# Changing a nanobody at the surface of a peptidase domain

Our target was a peptidase S24/S26A/S26B/S26C domain-containing protein from Erythrobacteraceae.

Target sequence: MFGFSISRVRGTSLAPQLPHGSIVLFRRRKGLARGDIVLVDHPELGRIVRKITTVGRRGNVYLAGMARDETSEEPSSRIARELVRGVKFGKLF

Starting nanobody, numbered sequentially along the chain: QVQLVESGGGLVQAGGSLRLSCAASGSISSFSFLGWYRQAPGKQRELVAAIVSGIGTIYADSVKGRFTLSRDNAKNTVYLQMNSLKPEDTAVYYCNVINSRIYWGQGTQVTVSS

In silico complex, binder last:
Amino acid sequence: MFGFSISRVRGTSLAPQLPHGSIVLFRRRKGLARGDIVLVDHPELGRIVRKITTVGRRGNVYLAGMARDETSEEPSSRIARELVRGVKFGKLF
Amino acid sequence: QVQLVESGGGLVQAGGSLRLSCAASGSISSFSFLGWYRQAPGKQRELVAAIVSGIGTIYADSVKGRFTLSRDNAKNTVYLQMNSLKPEDTAVYYCNVINSRIYWGQGTQVTVSS
């Protein structure tokens, strides 16, 4: 039985489906796909909730609501798959 | 496996108080989510209050200042103190806890008469 993780959504990038302040339940899942809403341990931003826009060939995923540009000051939209903690299982609040 | 038994519901006049209890058959100290939902006829089930690991205690706006959620880990029980009850609080109240699985109680009726 896989464990669950719970997190609050911050910001408006997932509105209106998941407004700022939503509490979401996540479950670990091996398969990741475009459109999945995921909980991520982002190296710069900490634990965040975002939608996957692309699943890359080398096991990376790309997150909506962030710059894909690798110029210095914006957090990367590219995340190693291992940093994905889970996929949205349900909205709790 | 964990069983949840709700109690404390009933009929009460507007302005009154009730205390709901949710007794678990096992330890609640490690749960990620301990809370209450309610569902009135013809409406969607809605969160009332929850203790959420890593976040804290949250309340629906409609109950803030009137309801207080608490827990007693020694008794494996979650409590919802409901004060200043309104007819709009009439619903079936369900206990919900989450760890590696999601557990629901069978519900307890709360009816607030005007």

The structures and binding effects you will meet here were computed, and only experiments could confirm them.

## Step 1: S32->L and V52->I

We began with two changes, S32->L in CDR1 and V52->I in CDR2. The serine only grazed the target's I6, while the valine rested against it. Together, the changes were predicted to boost binding, and this design became the reference, our best so far.

L32 now reached the target's F4, and I52 touched I23 as well as I6. Extra hydrocarbon probably suited these greasy strand residues, though we cannot divide the credit between the changes.

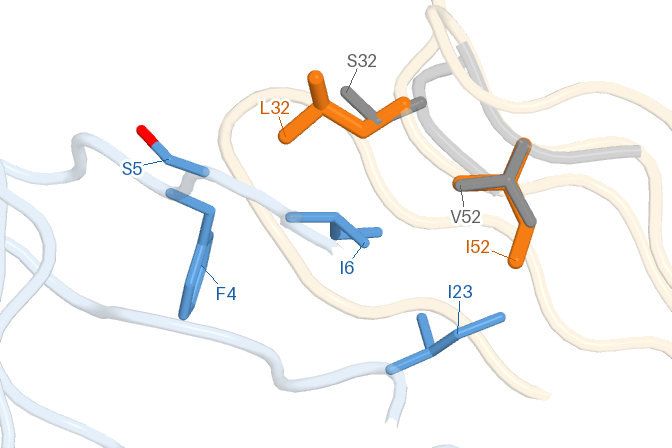
S32->L and V52->I near the target's F4, S5, I6 and I23, with old side chains in gray, new ones in orange and target residues in blue. Each close-up shows one of several predicted models, with close polar atoms joined by dashes; the text goes by what most predictions agree on, which may be fewer bonds.

## Step 2: I102->M

Next came I102->M in CDR3, where the isoleucine lay against the target's F4. This was predicted to boost binding, so the methionine joined the reference.

M102 kept the F4 contact. Elsewhere, the binder's L32 gained the target's S5 and I6, and L47 gained L92, while I52 lost I23. A flexible, unbranched side chain may have let the surfaces settle together more comfortably.

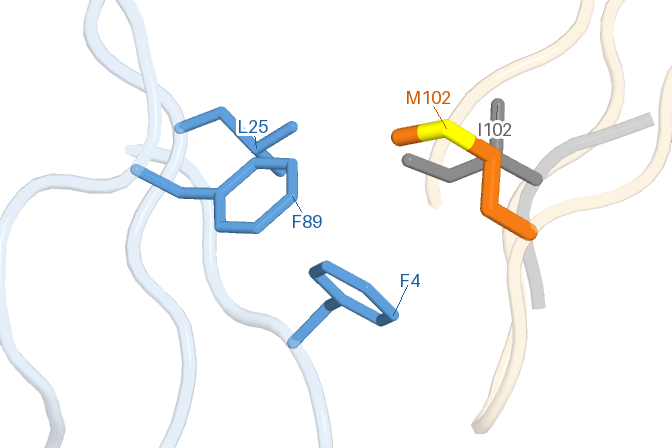
I102->M with the target's F4, L25 and F89.

## Step 3: I55->Y

In CDR2, I55 leaned on the target's I23. What would I55->Y do? It was predicted to diminish binding sharply, and we kept the reference.

Y55 touched the target's I6, R8 and I23, and even formed a hydrogen bond to the R8 backbone. But the binder's L47, I52 and I58 lost their contacts with L92, F93 and I23, respectively. The large ring probably made its own contacts at the expense of the wider fit.

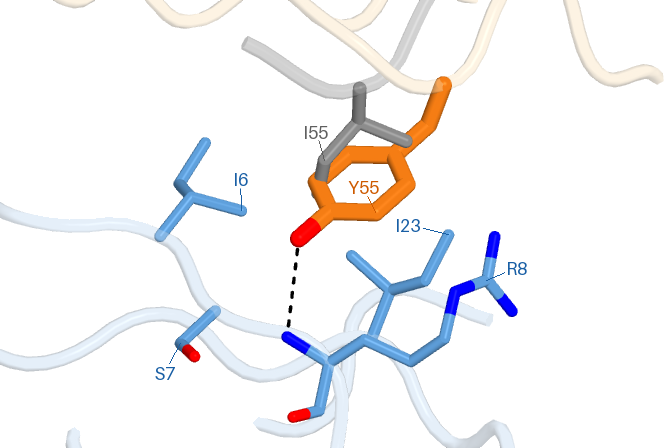
I55->Y with the target's I6, S7, R8 and I23.

## Step 4: F33->Y and Y59->W

Here F33->Y in CDR1 came with Y59->W in CDR2. F33 sat against the target's I6 and L92, whereas Y59 just brushed F93. The pair was predicted to diminish binding greatly and was dropped.

Both new rings kept the old contacts, but the binder's L47 came away from L92, and I52 from F93. A hydroxyl between hydrophobic side chains could be costly, as could a bulkier ring at 59; this step did not separate them.

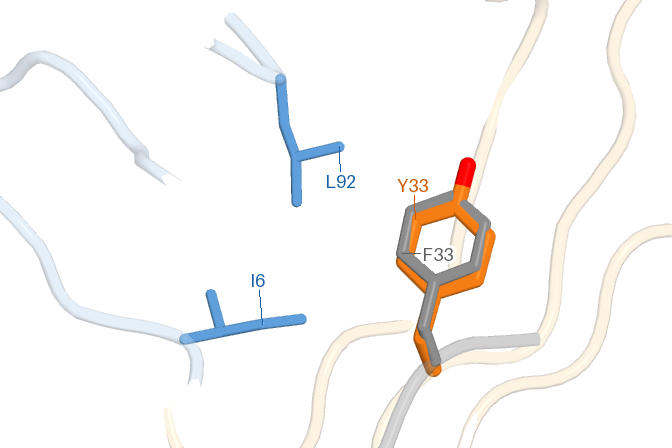
F33->Y with the target's I6 and L92.

## Step 5: I58->F

Now consider I58 in CDR2, which touched the target's I23 and F93. With I58->F, predicted binding was about the same, and the reference stood.

F58 held both partners, and the binder's A50 picked up F93. There seemed to be room for a ring, but no reward for it.

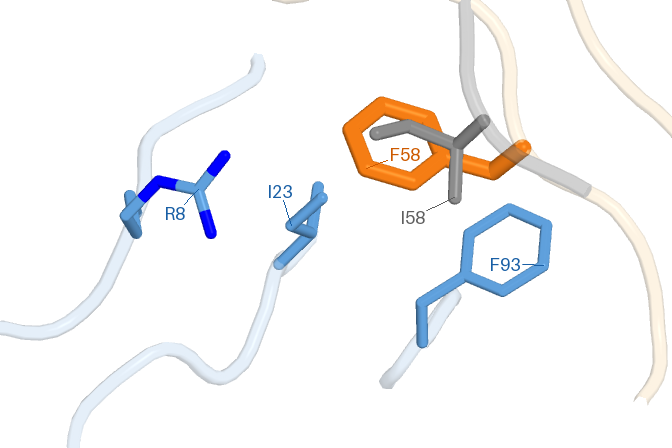
I58->F with the target's R8, I23 and F93.

## Step 6: I58->T and S100->D

I58->T was then paired with S100->D in CDR3. The isoleucine bridged the target's I23 and F93, and the serine skimmed G3 and F4. Predicted binding hardly moved, so neither change was kept.

T58 retained only F93, and D100 lightly brushed F2, G3 and F4. Unless the two effects cancelled, the contact between position 58 and the target's I23 was dispensable.

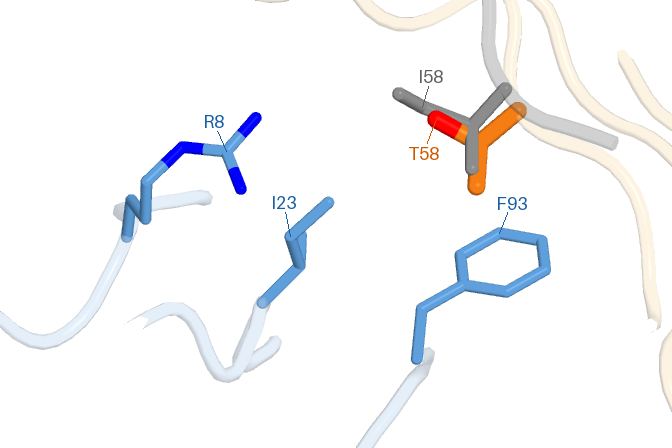
I58->T with the target's R8, I23 and F93.

## Step 7: I58->V and I98->L

This step combined I58->V with I98->L in CDR3. I58 met the target's I23 and F93, while I98 lay against F4 and L25. The result was predicted to diminish binding severely, and we set it aside.

Both replacements kept their partners. However, the binder's M102 lost F4, and I52 traded F93 for I23. Even similar side chains differ in length and branching, which may have unsettled their neighbours, but neither change could be blamed alone.

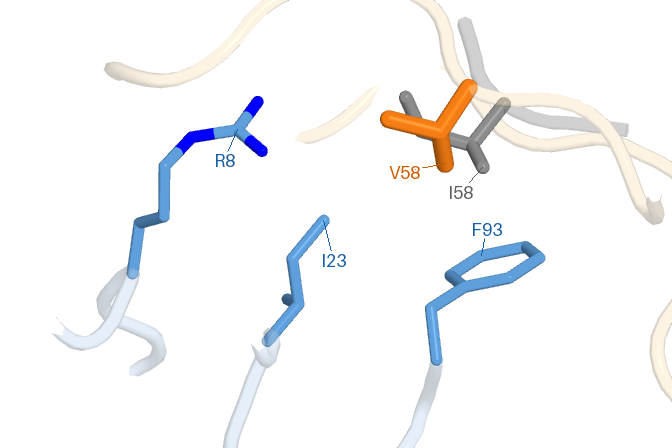
I58->V with the target's R8, I23 and F93.

## Step 8: I58->N

With I58->N, a small polar amide replaced the isoleucine touching the target's I23 and F93. The change was predicted to boost binding, giving us a new reference.

N58 touched only F93, which the binder's A50 now reached too. Over in CDR3, S100 formed a backbone-to-backbone hydrogen bond with the target's G3, and R101 settled against F2. The nanobody may have shifted a little, although these contacts do not show why asparagine in particular helped.

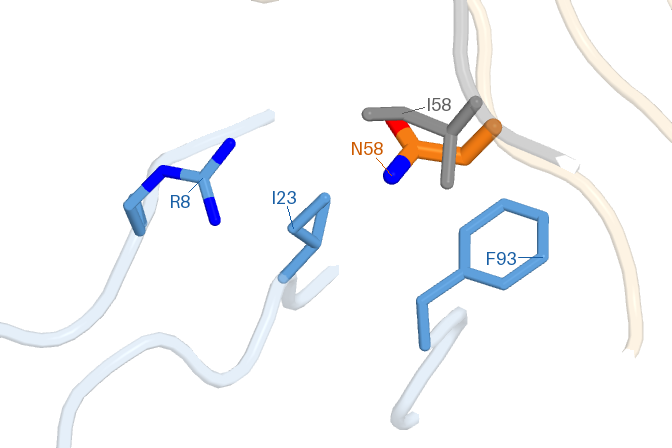
I58->N with the target's R8, I23 and F93.

## Step 9: R101->T

That brings us to R101->T, at the CDR3 arginine resting on the target's F2. Predicted binding was essentially unchanged, and the arginine stayed.

T101 only grazed F4, and the hydrogen bond from the binder's S100 to G3 disappeared. So neither that bond nor the F2 contact seemed essential, and they probably did not account for the previous gain.

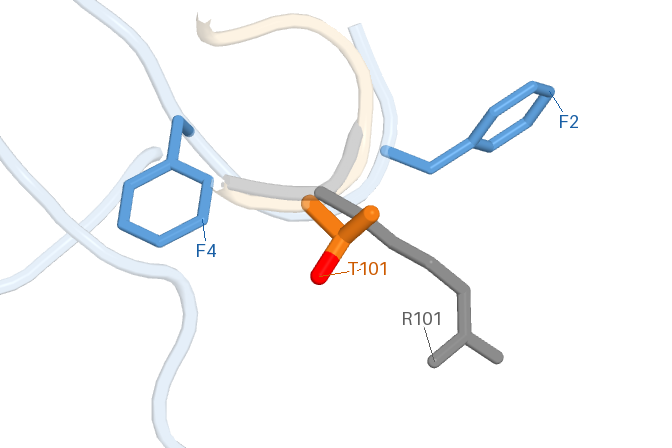
R101->T with the target's F2 and F4.

## Step 10: F33->W

Back in CDR1, F33->W enlarged the ring that contacted the target's I6 and L92. This was predicted to diminish binding steeply, and we held on to phenylalanine.

W33 kept both partners and added F93, while the binder's I52 gained I23. Notice that more contacts did not mean a better design. The site may suit a plain phenyl ring and resist anything larger or more polar, which would also fit the tyrosine in step 4.

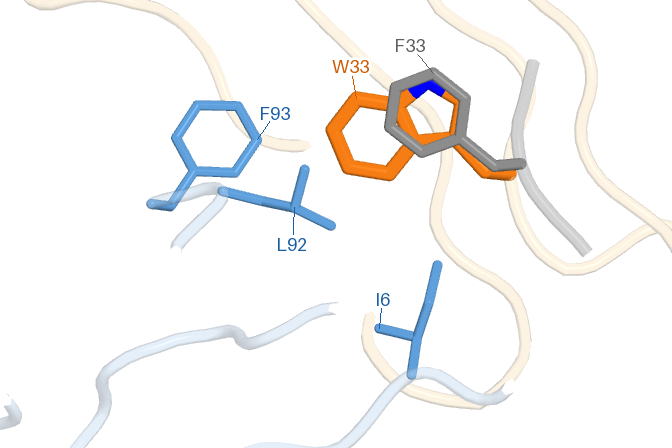
F33->W with the target's I6, L92 and F93.

## Step 11: L32->F and N58->V

Then came L32->F together with N58->V. The leucine lay along the target's F4, S5 and I6, and the asparagine touched F93. A large fall in binding was predicted, so the reference remained.

F32 kept the leucine's partners, and V58 added I23, as did the binder's I52. Meanwhile, F33 lost I6, and both A50 and I52 lost F93. The middle of the interface had apparently been disturbed, by either change or by both.

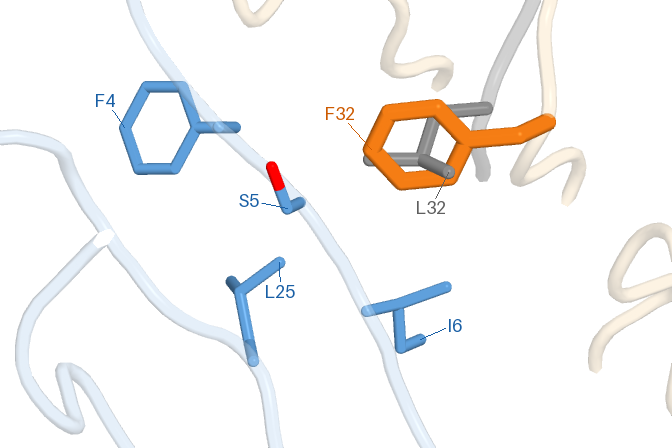
L32->F with the target's F4, S5, I6 and L25.

## Step 12: N58->Q

N58->Q lengthened the amide side chain beside the target's F93 by one carbon. It left predicted binding much as it was and was not adopted.

Q58 reached I23 as well as F93. Since both amides did comparably well, polarity appeared welcome here, and reaching I23 brought no evident benefit.

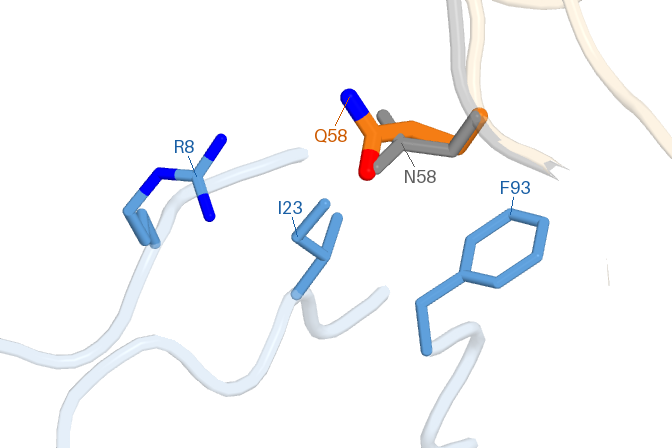
N58->Q with the target's R8, I23 and F93.

## Step 13: I98->F and R101->A

Two CDR3 changes followed, I98->F and R101->A. I98 touched the target's F4 and L25, and R101 touched F2. They were predicted to diminish binding substantially, and both were discarded.

F98 kept its partners, while A101 made no lasting contact. The binder's M102 lost F4 and S100 lost its hydrogen bond, though L32, I52 and I55 gained the target's M1, I23 and I6, respectively. Because threonine had been tolerated at 101, crowding at 98 was the likelier cause, though it was not tested alone.

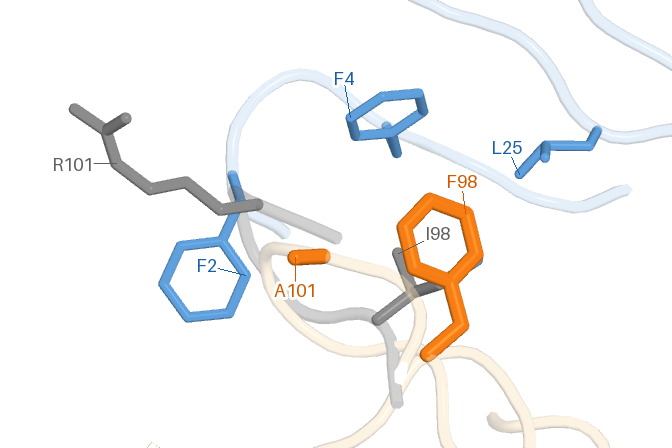
I98->F and R101->A with the target's F2, F4 and L25.

## Step 14: L32->W

What about L32->W, in place of the leucine running along the target's F4, S5 and I6? Tryptophan was predicted to diminish binding by a wide margin, and leucine stayed.

W32 extended to L25, but the binder's neighbouring F33 lost I6. The broad, rigid ring may have pushed that neighbour out of position.

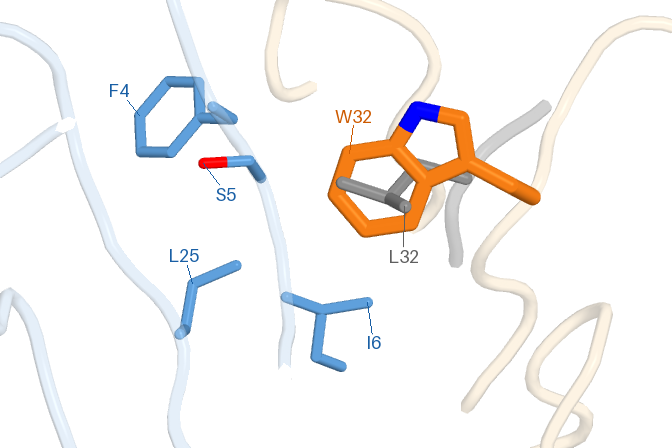
L32->W with the target's F4, S5, I6 and L25.

## Step 15: N58->Y and R101->W

N58->Y and R101->W put aromatic rings where the old side chains met the target's F93 and F2, respectively. This combination was predicted to diminish binding and was not carried forward.

Each ring kept its partner, but the binder's A50 lost F93, and the S100 hydrogen bond to G3 went too. The added bulk may have fitted poorly, though we cannot say at which site.

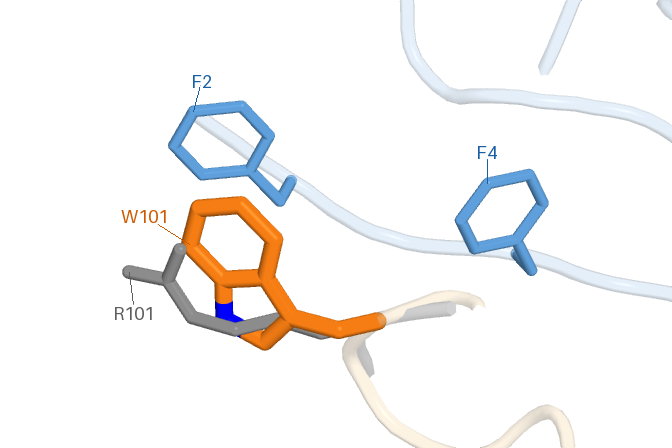
R101->W with the target's F2 and F4.

## Step 16: R101->G

R101->G removed altogether the side chain that lay on the target's F2. The prediction showed no real difference in binding, and the reference was retained.

G101 had only slight contact with F4, and the binder's S100 again lost its hydrogen bond. As with threonine, this suggested that the arginine contributed little.

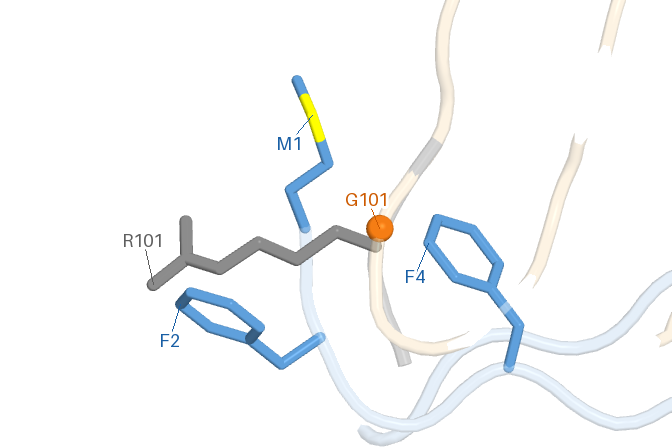
R101->G with the target's M1, F2 and F4.

## Step 17: L32->F

We returned to L32->F, now by itself, at the leucine touching the target's F4, S5 and I6. Alone, it was predicted to diminish binding, so we kept leucine.

F32 had the same partners, so the contacts did not explain the loss. Alongside tryptophan, it suggested that rings fitted this spot less well than leucine. The fall was smaller than in step 11, hinting that N58->V had added to the cost there.

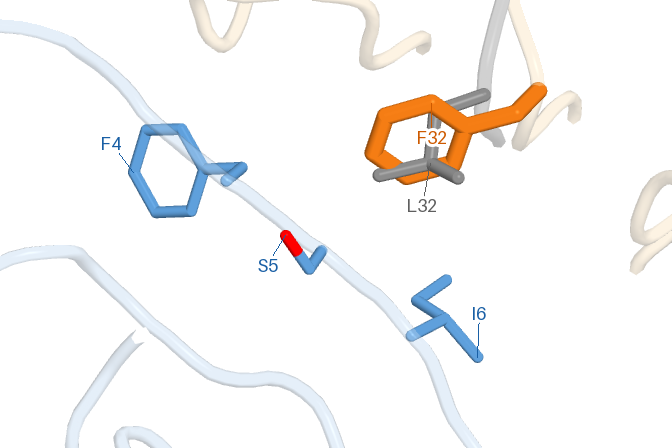
L32->F with the target's F4, S5 and I6.

## Step 18: I55->L

I55->L moved the branch point of the CDR2 side chain touching the target's I23. Predicted binding held roughly steady, and isoleucine remained.

L55 touched S7 as well as I23, and the binder's I52 also reached I23. Unlike tyrosine, an aliphatic residue of the same size seemed to fit without disrupting its neighbours.

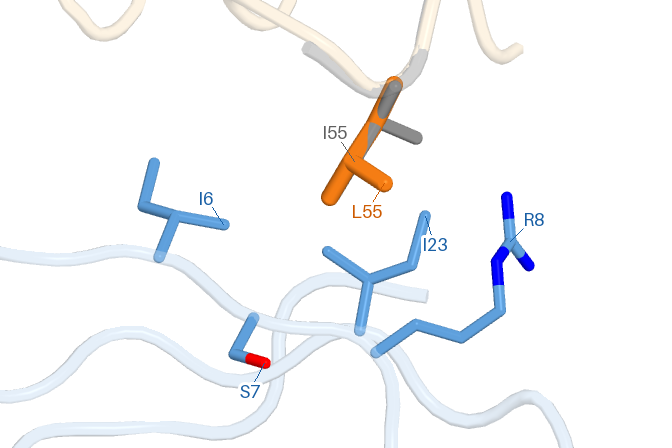
I55->L with the target's I6, S7, R8 and I23.

## What this target wants from a binder

The best design was the one from step 8, carrying S32->L, V52->I, I102->M and I58->N. It was predicted to bind far better than the starting nanobody, with a confidently modelled interface.

Final sequence: QVQLVESGGGLVQAGGSLRLSCAASGSISSFLFLGWYRQAPGKQRELVAAIISGIGTNYADSVKGRFTLSRDNAKNTVYLQMNSLKPEDTAVYYCNVINSRMYWGQGTQVTVSS

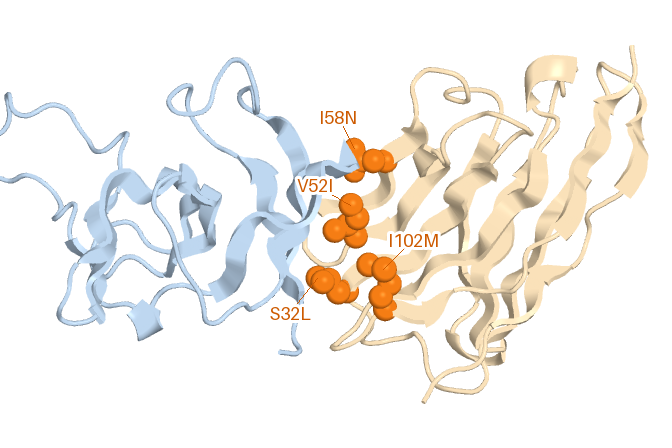
The whole final complex, with the target in pale blue, the binder in pale orange and side chains that differ from the start as orange spheres.

So what should you take away? The predictions favored closely fitted hydrophobic side chains over the target's strand residues F4, I6, I23, L25, L92 and F93. In the binder's CDR1, that meant leucine at 32, along F4 to I6, and phenylalanine at 33, against I6 and L92. In CDR3, it meant methionine at 102 against F4 and probably isoleucine at 98 against F4 and L25, although 98 was only changed in pairs.

The binder's framework L47 and CDR2 residues A50 and I52 covered the target's F93, with L47 also touching L92 and I52 touching I6. Beside I23, position 55 accepted isoleucine or leucine. At 58, next to F93, the predictions favored asparagine, with glutamine comparable, while 101 tolerated arginine, threonine or glycine.

The models argued against rings at 32, tryptophan at 33 and tyrosine at 55, and, less certainly, against tyrosine at 33, valine at 58 and replacing I98. Above all, they favored a good fit across the whole surface over extra contacts from one large side chain.